Mutating a minibinder against methylglyoxal synthase

The binder covers a mostly helical surface of methylglyoxal synthase from Pseudomonadota, bordered by strands and loops. Nonpolar side chains mix there with acidic and basic ones.

Target sequence: MSHSPETPPRMTIGLVAHDGQKRAMGQWVAANATVLGHHALVATGTTARVLKEQNPTFDITGLKSGPFGGDQQLGALIAEGHLDCLIFFVDPMEPQPHDVDVKALIRLAQVHEIPAACNRATADLMITSPLFGVLRAGSFPPAEERFAVYANRKV

Starting binder, 70 residues in three helices: GDDDDDRRREFRELMRRVIPAIRRSFAYLADIGDDPEEVQARGEYWVASLEAIEESDDPEYRATFLRLAQ

A model of the two together, with the target as the first chain:
């Protein structure tokens, strides 16, 4: 054995929740502490604050919020291959203005082949899958290869 | 100092890769989606937001983002 497998690769997991879902996400994180405690957790500003209040022993990195928006910061991590999965507890009753950034973030995850869960049920399936920790950033061809094929397609 | 200048340089290099990658992603999404005007406008907003973050030179944001982008 050229190296020890006792320390599996640490993933970077993005956590986002609409206002009405932030408490539920905090409860979900606490319920899955054994799995999630191994990984780097990153959340947008207000979500990070709520999660830290509910889970004070977790090391949760908060992104800046305010006029710049945490979704754009998560999108940047996705585009650079530094976010391994996205868990976004979407409130289906959320007012429409918030929908455009949710749609954009989820679409970026799709373009970059990042596992994405939009509710608790999907998140539970994701973190209990034997593929959790196996499928991560870099597991699929980079999106830039698809962009190049698309740009060169015959009309 | 020298360390702060190094972090600023490293952050600029990262954002120099990030912003075009975001622009290309939204251009692709606009071409394949059924609402290209909305997708294009959202992409321009995201690029402008990221450019403003880069120009703000916020040391806490810089340190956090560099840590996550290892």
């Amino acid at each position: 054995m050229s190296h020890s497998p006792e320390t599996p690769p640490r993933m970077t997991i993005g956590l986002v929740a609409h206002d009405g879902q932030k408490r539920a996400m905090g409860q979900w994180v606490a319920a899955n502490a054994t799995v999630l405690g191994h990984h780097a957790l990153v959340a947008t500003g207000t979500t990070a604050r709520v999660l830290k209040e509910q889970n004070p022993t977790f090391d949760i990195t908060g992104l800046k919020s305010g006029p710049f928006g945490g979704d754009q910061q998560l999108g940047a991590l996705i585009a650079e291959g530094h976010l391994d999965c996205l868990i976004f507890f979407v409130d289906p009753m959320e007012p429409q203005p918030h929908d455009v950034d949710v749609k954009a973030l989820i679409r970026l995850a799709q373009v970059h082949e990042i596992p994405a869960a939009c509710n608790r049920a999907t998140a539970d399936l994701m973190i209990t899958s034997p593929l959790f920790g196996v499928l991560r950033a870099g597991s699929f061809p980079p999106a830039e290869e698809r962009f190049a094929v698309y740009a060169n397609r015959k009309v | 100092g020298d360390d702060d200048d190094d972090r600023r340089r490293e952050f600029r290099e990262l954002m120099r890769r990030v912003i075009p990658a975001i622009r290309r992603s939204f251009a692709y999404l606009a071409d394949i989606g059924d609402d290209p005007e909305e997708v294009q406008a959202r992409g321009e907003y995201w690029v402008a937001s990221l450019e403003a973050i880069e120009e703000s030179d916020d040391p806490e944001y810089r340190a956090t983002f560099l840590r996550l982008a290892q």

All structures here are computed, and every change in binding is a model's prediction, not a measurement. Each trial mutates the binder and is compared with the parent sequence, the best design up to that point.

Trial 1 makes R7→N, G33→D, S56→E and T64→G, and predicted binding is stronger. The new loop carboxylates form salt bridges, D33 with target R107 and E56 with target K64, where the old residues had no steady contact. Position 7 stays off the interface, while G64 keeps only a glancing touch on target T61. Helix 1 loses some packing on target E80. Charge pairing is a plausible source of the gain, though no mutation is isolated. All four carry forward.

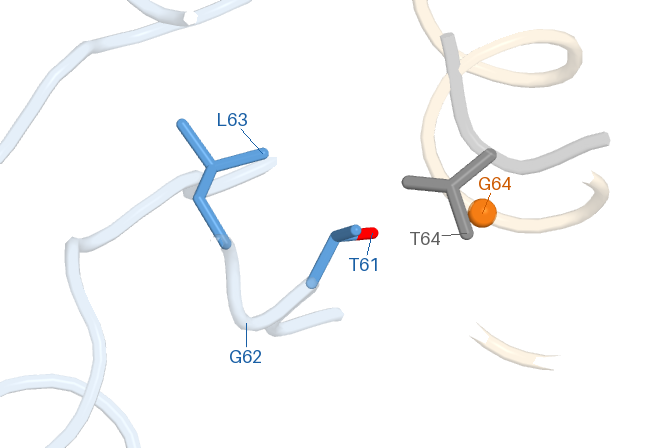
T64→G beside target T61, G62 and L63, with the old side chain gray, the new one orange and target residues blue. Each close-up shows one of several predicted models, with close polar atoms joined by dashes; the discussion ignores those that don't recur across predictions.

Trial 2 combines D33→E, L50→F, L68→F and Q70→N. Predicted binding is far weaker, and the model cannot place the binder reliably. In the parent sequence, L50 of helix 2 rests on target Q72, and L68 of helix 3 fits against target V42, T61 and L77. Phenyl rings may crowd these sites. The parent sequence stays.

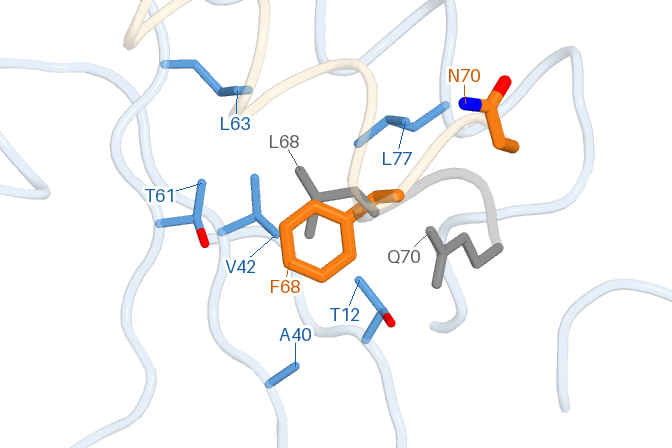
L68→F and Q70→N near target V42, T61, L63 and L77.

Trial 3, with R17→K, Y61→P, R67→P and L68→F, gives far weaker predicted binding and no dependable pose. The replaced arginines paired with target acids, R17 with E80 and R67 with D59. Proline lacks the backbone NH that helical hydrogen bonding needs, so two of them probably distort helix 3. The set is dropped.

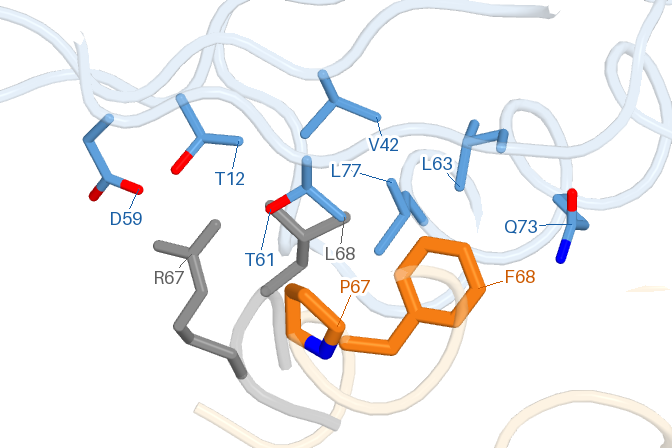
L68→F and R67→P with target V42, D59, T61 and L77.

Trial 4 introduces S25→A, I32→K, W46→I and F65→H. Predicted binding falls sharply, leaving the pose uncertain. W46 in helix 2 lay against target D71, Q72, A104 and L105 and hydrogen-bonded to target D101. Isoleucine has neither that broad face nor a donor, and A25 lacks the hydroxyl that bonded to target H112. Either loss could contribute. Nothing is kept.

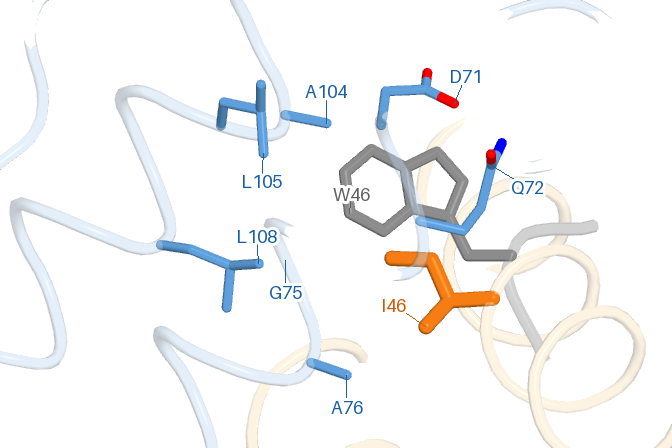
W46→I among target D71, Q72, A104, L105 and L108.

Trial 5 tests D33→K, V39→I, L50→P and R67→H, and predicted binding is much weaker, with no settled placement. K33 puts a positive charge where aspartate paired with target R107, and P50 interrupts helix 2. Repulsion and a disturbed helix are both reasonable suspects. The variant is discarded.

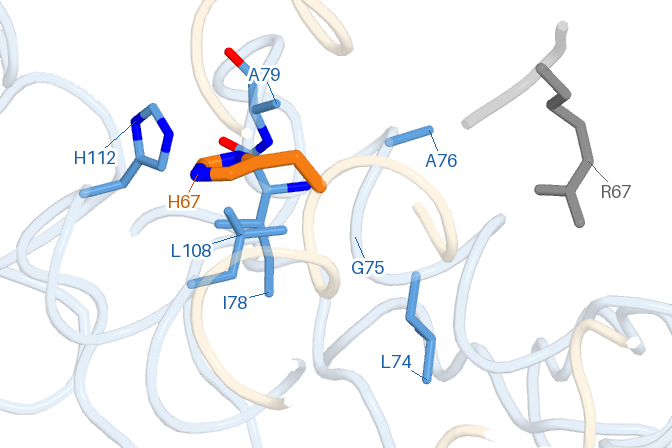
R67→H, overlaid on the earlier design's pose, with target I78, A79, L108 and H112.

In trial 6, L29→D, L50→V, Y61→L and F65→L make predicted binding far weaker. The model finds no trustworthy complex. L29 of helix 1 covered target R107 and V111, a job ill suited to a short, charged aspartate. The other mutations shrink side chains that met target Q72, K64 and L77, so the loss may be cumulative. The parent sequence is unchanged.

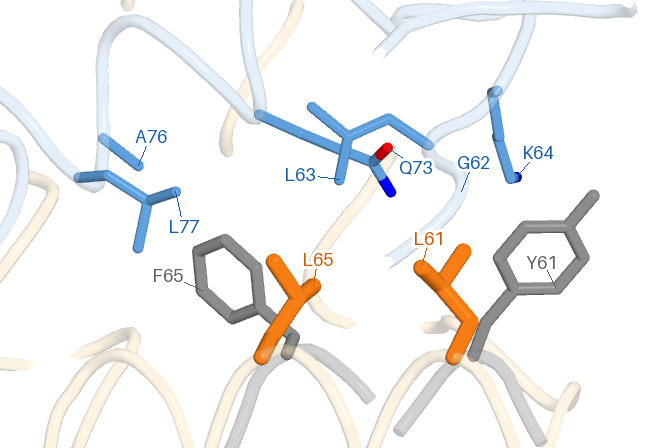
Y61→L and F65→L facing target L63, K64, Q73 and L77.

Trial 7 makes L29→E, S49→K and L68→I, for weaker predicted binding. E29 forms a salt bridge with target R107 but gives up target V111, and binder D33 loses its own bridge to that arginine. K49 adds a hydrogen bond to the backbone of target P67. I68 keeps leucine's partners, though binder R67 loses its hydrogen bond to target T61. Position 29 seems to trade away nonpolar packing merely to relocate a salt bridge. These mutations are dropped.

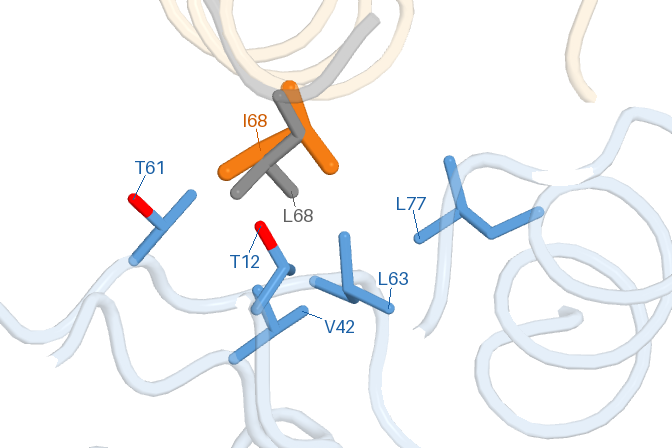
L68→I against target V42, T61 and L77.

Trial 8 brings R17→H, L50→T and R67→E. Predicted binding is far weaker and the pose unresolved. The arginines that paired with target E80 and D59 become a mostly neutral histidine and an acid, which could repel D59. Threonine also makes position 50 smaller and more polar. None is retained.

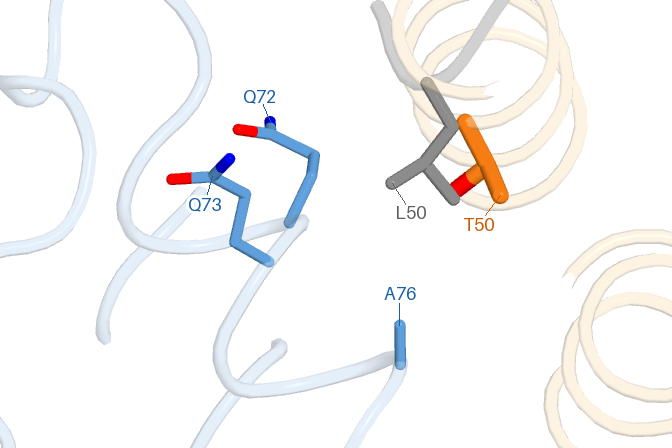
L50→T near target Q72, Q73 and A76.

Trial 9 pairs S49→M with I53→L in helix 2, and predicted binding strengthens. Serine reached only target Q72, whereas methionine extends to the ring of target F68 as well. L53 keeps isoleucine's contacts with target G69 and Q73 and adds target K64. Binder I22 also settles on target A76. The added nonpolar coverage probably helps, and both mutations join the parent sequence.

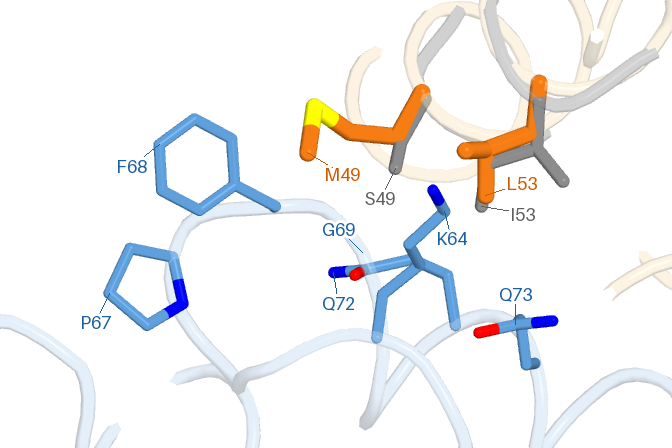
S49→M and I53→L beside target K64, F68, G69, Q72 and Q73.

With F26→I and D33→M in trial 10, predicted binding is much weaker. F26 of helix 1 lay on target A104 and L108, but the shorter isoleucine holds no steady contact. Uncharged M33 only grazes target R107, ending the salt bridge. A new contact between binder I32 and target F147 apparently cannot compensate, and the pair is rejected.

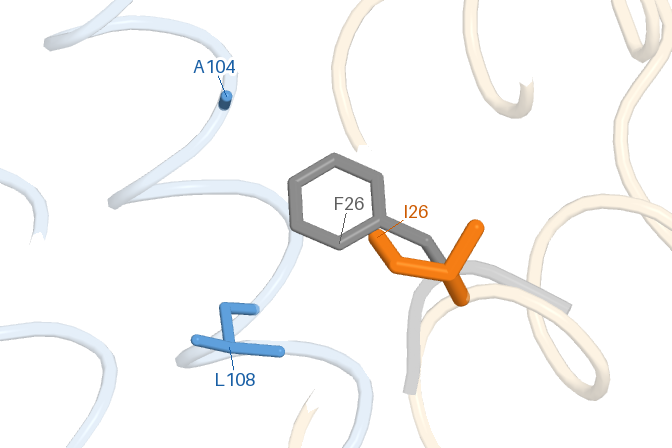
F26→I opposite target A104 and L108.

Trial 11 makes F11→Y and Y28→F in helix 1. Stronger predicted binding follows. Position 11 has no steady target contact either way. F28 remains on target F147 but leaves target A143, while binder L50 gains target A76. These small shifts do not clearly explain the improvement. Both mutations are kept.

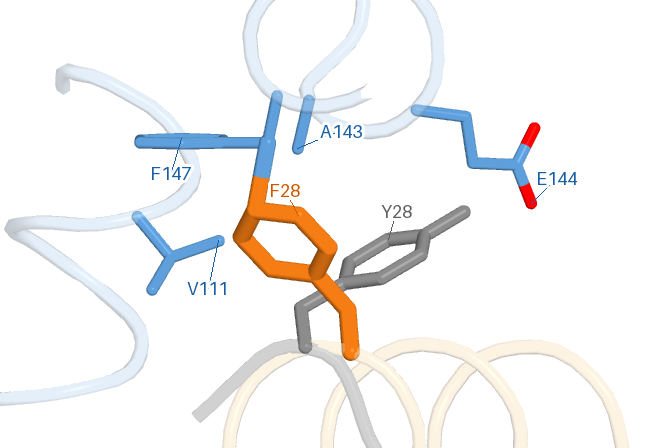
Y28→F near target V111, A143, E144 and F147.

Trial 12 combines I22→V, R24→M, E56→I and Y61→N, leaving predicted binding about the same. V22 loses most of isoleucine's packing, and the salt bridges from positions 24 and 56 to target E144 and K64 disappear. However, binder D58 takes over pairing with target K64, and N61 hydrogen-bonds to target Q73. Losses and gains may cancel. The parent sequence stands.

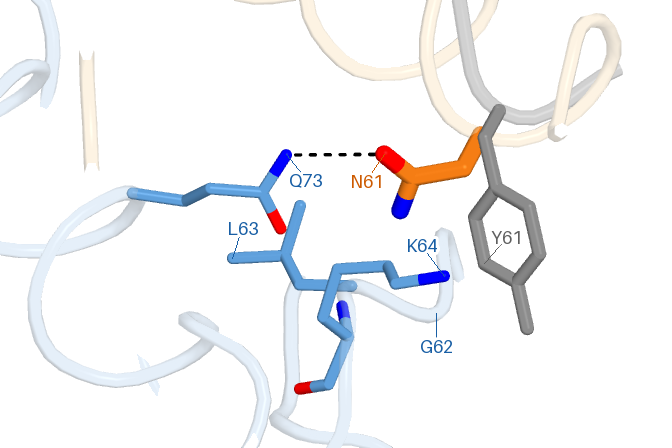
Y61→N with target G62, L63, K64 and Q73.

In trial 13, E13→A and F65→I weaken predicted binding. Position 13 is off the interface. F65 of helix 3 packed against target Q73 and L77, while isoleucine only brushes target L63 and Q73. That lost packing may matter in this sequence, although the mutation is not tested alone. Neither is carried forward.

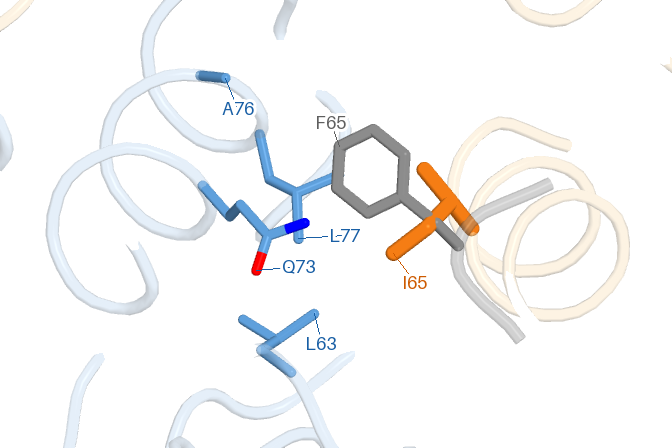
F65→I facing target L63, Q73, A76 and L77.

Trial 14 tries Y11→G and L50→E. Predicted binding drops steeply, with no reliable pose. Glutamate puts a charge where leucine packed on target Q72 and A76, and burying it would be costly. Y11 made no steady target contact, but glycine could destabilize helix 1. The variant is set aside.

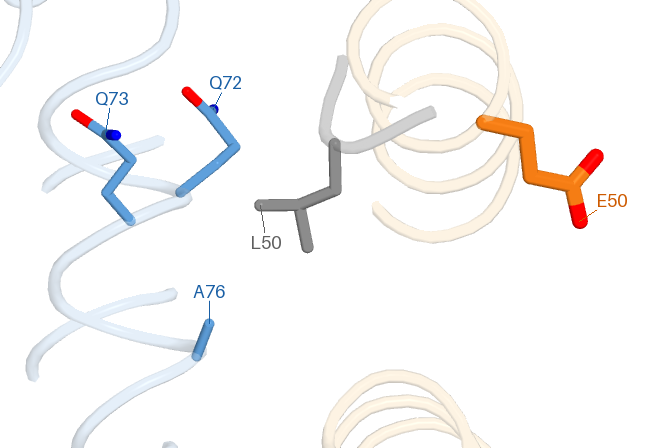
L50→E, overlaid on the earlier design's pose, near target Q72, Q73 and A76.

Trial 15 makes E13→A, P20→E and Y61→Q, and predicted binding is stronger. The contacts do not show why: positions 13 and 20 have no steady partner, Q61 touches target G62, L63 and K64 more lightly than tyrosine did, and binder R24 loses its salt bridge to target E144. Removing a proline may steady helix 1. All three enter the parent sequence.

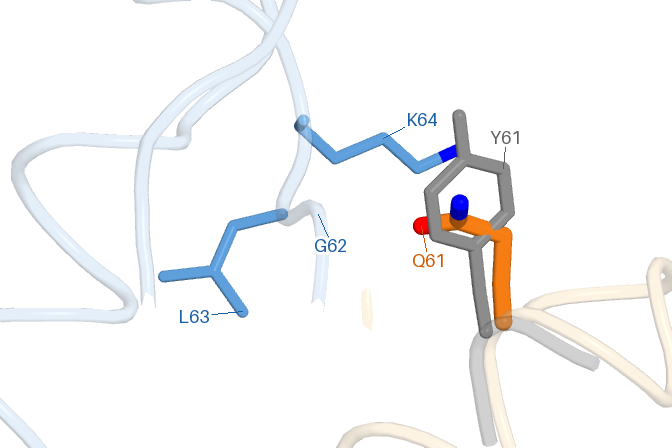
Y61→Q alongside target G62, L63 and K64.

Trial 16 applies V18→L, R42→L, Y45→R and F65→I, giving stronger predicted binding. L18 meets target A76 and E80, as valine did, with a larger side chain that also favors helices. L42 keeps target V100 but loses target A104 and the salt bridge to target D101. R45 has no steady contact, and I65 again gives up packing. Meanwhile, binder M49 gains target G69 and binder L50 gains target Q73, suggesting that helix 2 sits more snugly. Whatever F65→I costs is evidently affordable in this combination. All four are kept.

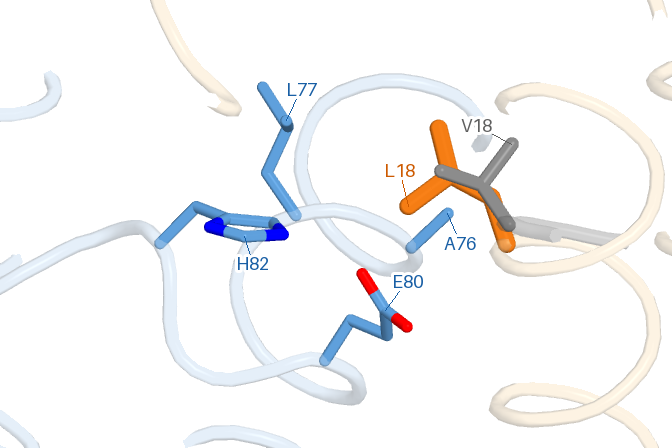
V18→L beside target A76, L77, E80 and H82.

Trial 17, with F28→Y and R67→H, leaves predicted binding essentially unchanged. Y28 adds target V111 and Y150 to its contact with target F147. H67 hydrogen-bonds to target D59, replacing arginine's salt bridge and losing target T61. Histidine is tolerated here, so it is an unlikely sole cause of the loss in trial 5. The parent sequence stays.

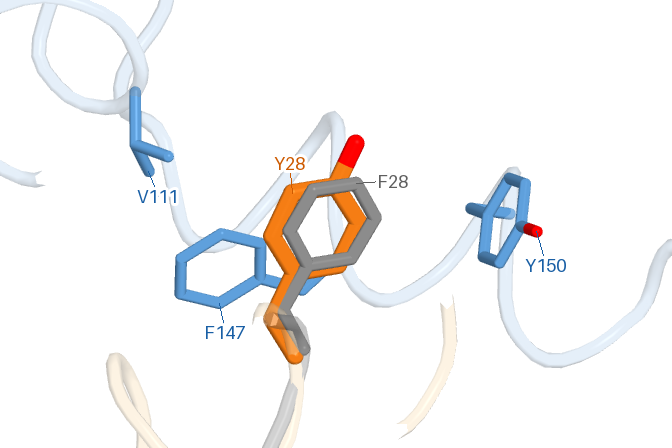
F28→Y with target V111, F147 and Y150.

Trial 18 makes I22→Y and W46→V. Predicted binding is far weaker. Y22 moves from target A76 to target G75 and L108. Tryptophan spanned the target helices bearing Q72 and A104, but valine touches only Q72 and cannot hydrogen-bond to target D101. Together with trial 4, this suggests that small branched side chains leave too much of the site empty. Both mutations are dropped.

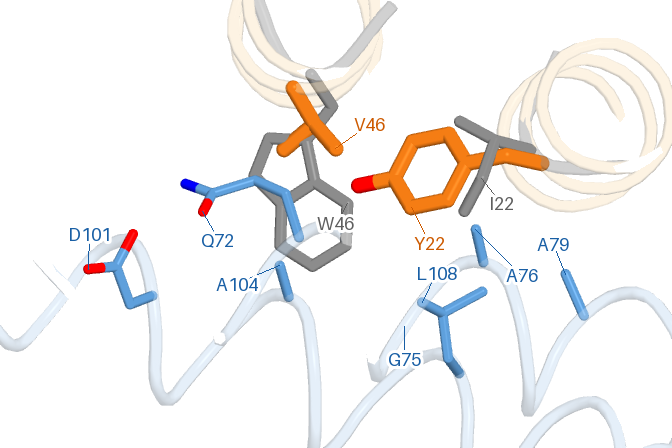
W46→V and I22→Y among target Q72, G75, A76, D101 and L108.

Trial 19 introduces L18→W, L42→Y, L53→W and G64→A, and predicted binding is much weaker, with no credible placement. Large rings replace leucines that fitted against the target, L18 at A76 and E80, L42 at V100, and L53 at K64 and Q73. Crowding is a likely explanation, though its location is unclear. The set is discarded.

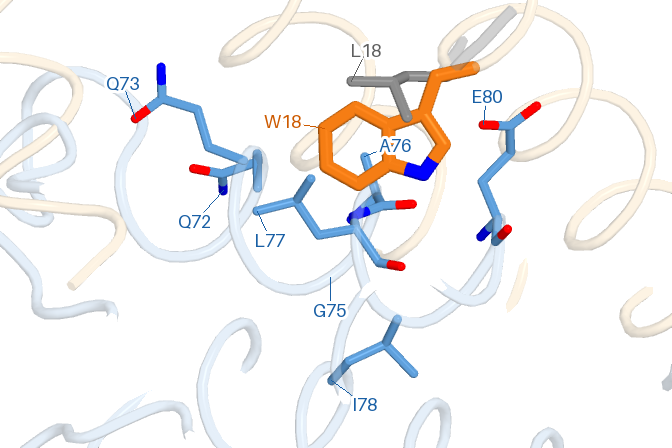
L18→W, overlaid on the earlier design's pose, near target A76, L77 and E80.

The best design comes from trial 16 and carries the mutations of trials 1, 9, 11, 15 and 16. Its predicted binding is far stronger than the starting binder's, and its interface is modelled with confidence.

Final sequence: GDDDDDNRREYRALMRRLIEAIRRSFAFLADIDDDPEEVQALGERWVAMLEALEEEDDPEQRAGILRLAQ

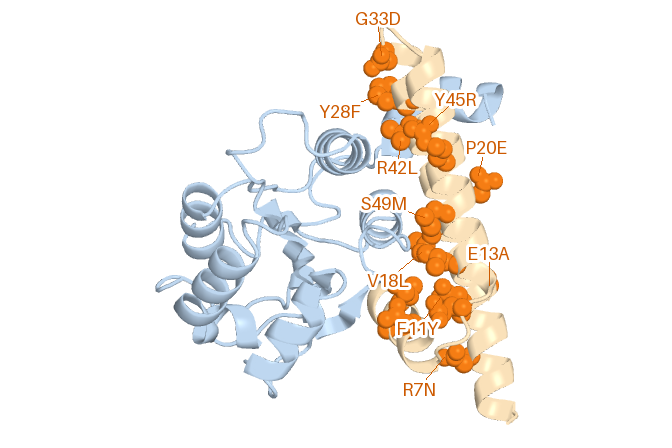
The final complex, with the target pale blue, the binder pale orange and side chains that differ from the start as orange spheres.

The predictions favor a largely nonpolar center, though every trial changes several positions, so individual preferences remain inferences. Binder W46 supplies a broad ring between target Q72 and L108 and a hydrogen bond to target D101. F26 covers target L108, and L29 covers target R107 and V111. M49, L50 and L53 line the target from K64 to A76, while leucines at 18 and 68 meet target A76 and L77 respectively. Position 28 accepts either phenylalanine or tyrosine against target F147.

Around that center, the predictions favor complementary charges: binder D33 and E56 for target R107 and K64, and binder R17 and R67 for target E80 and D59, with some latitude at 56 and 67. They disfavor shrinking binder W46 or F26, placing acids at 29, replacing L50, putting prolines in the helices, and forcing large rings into sites where leucine already fits.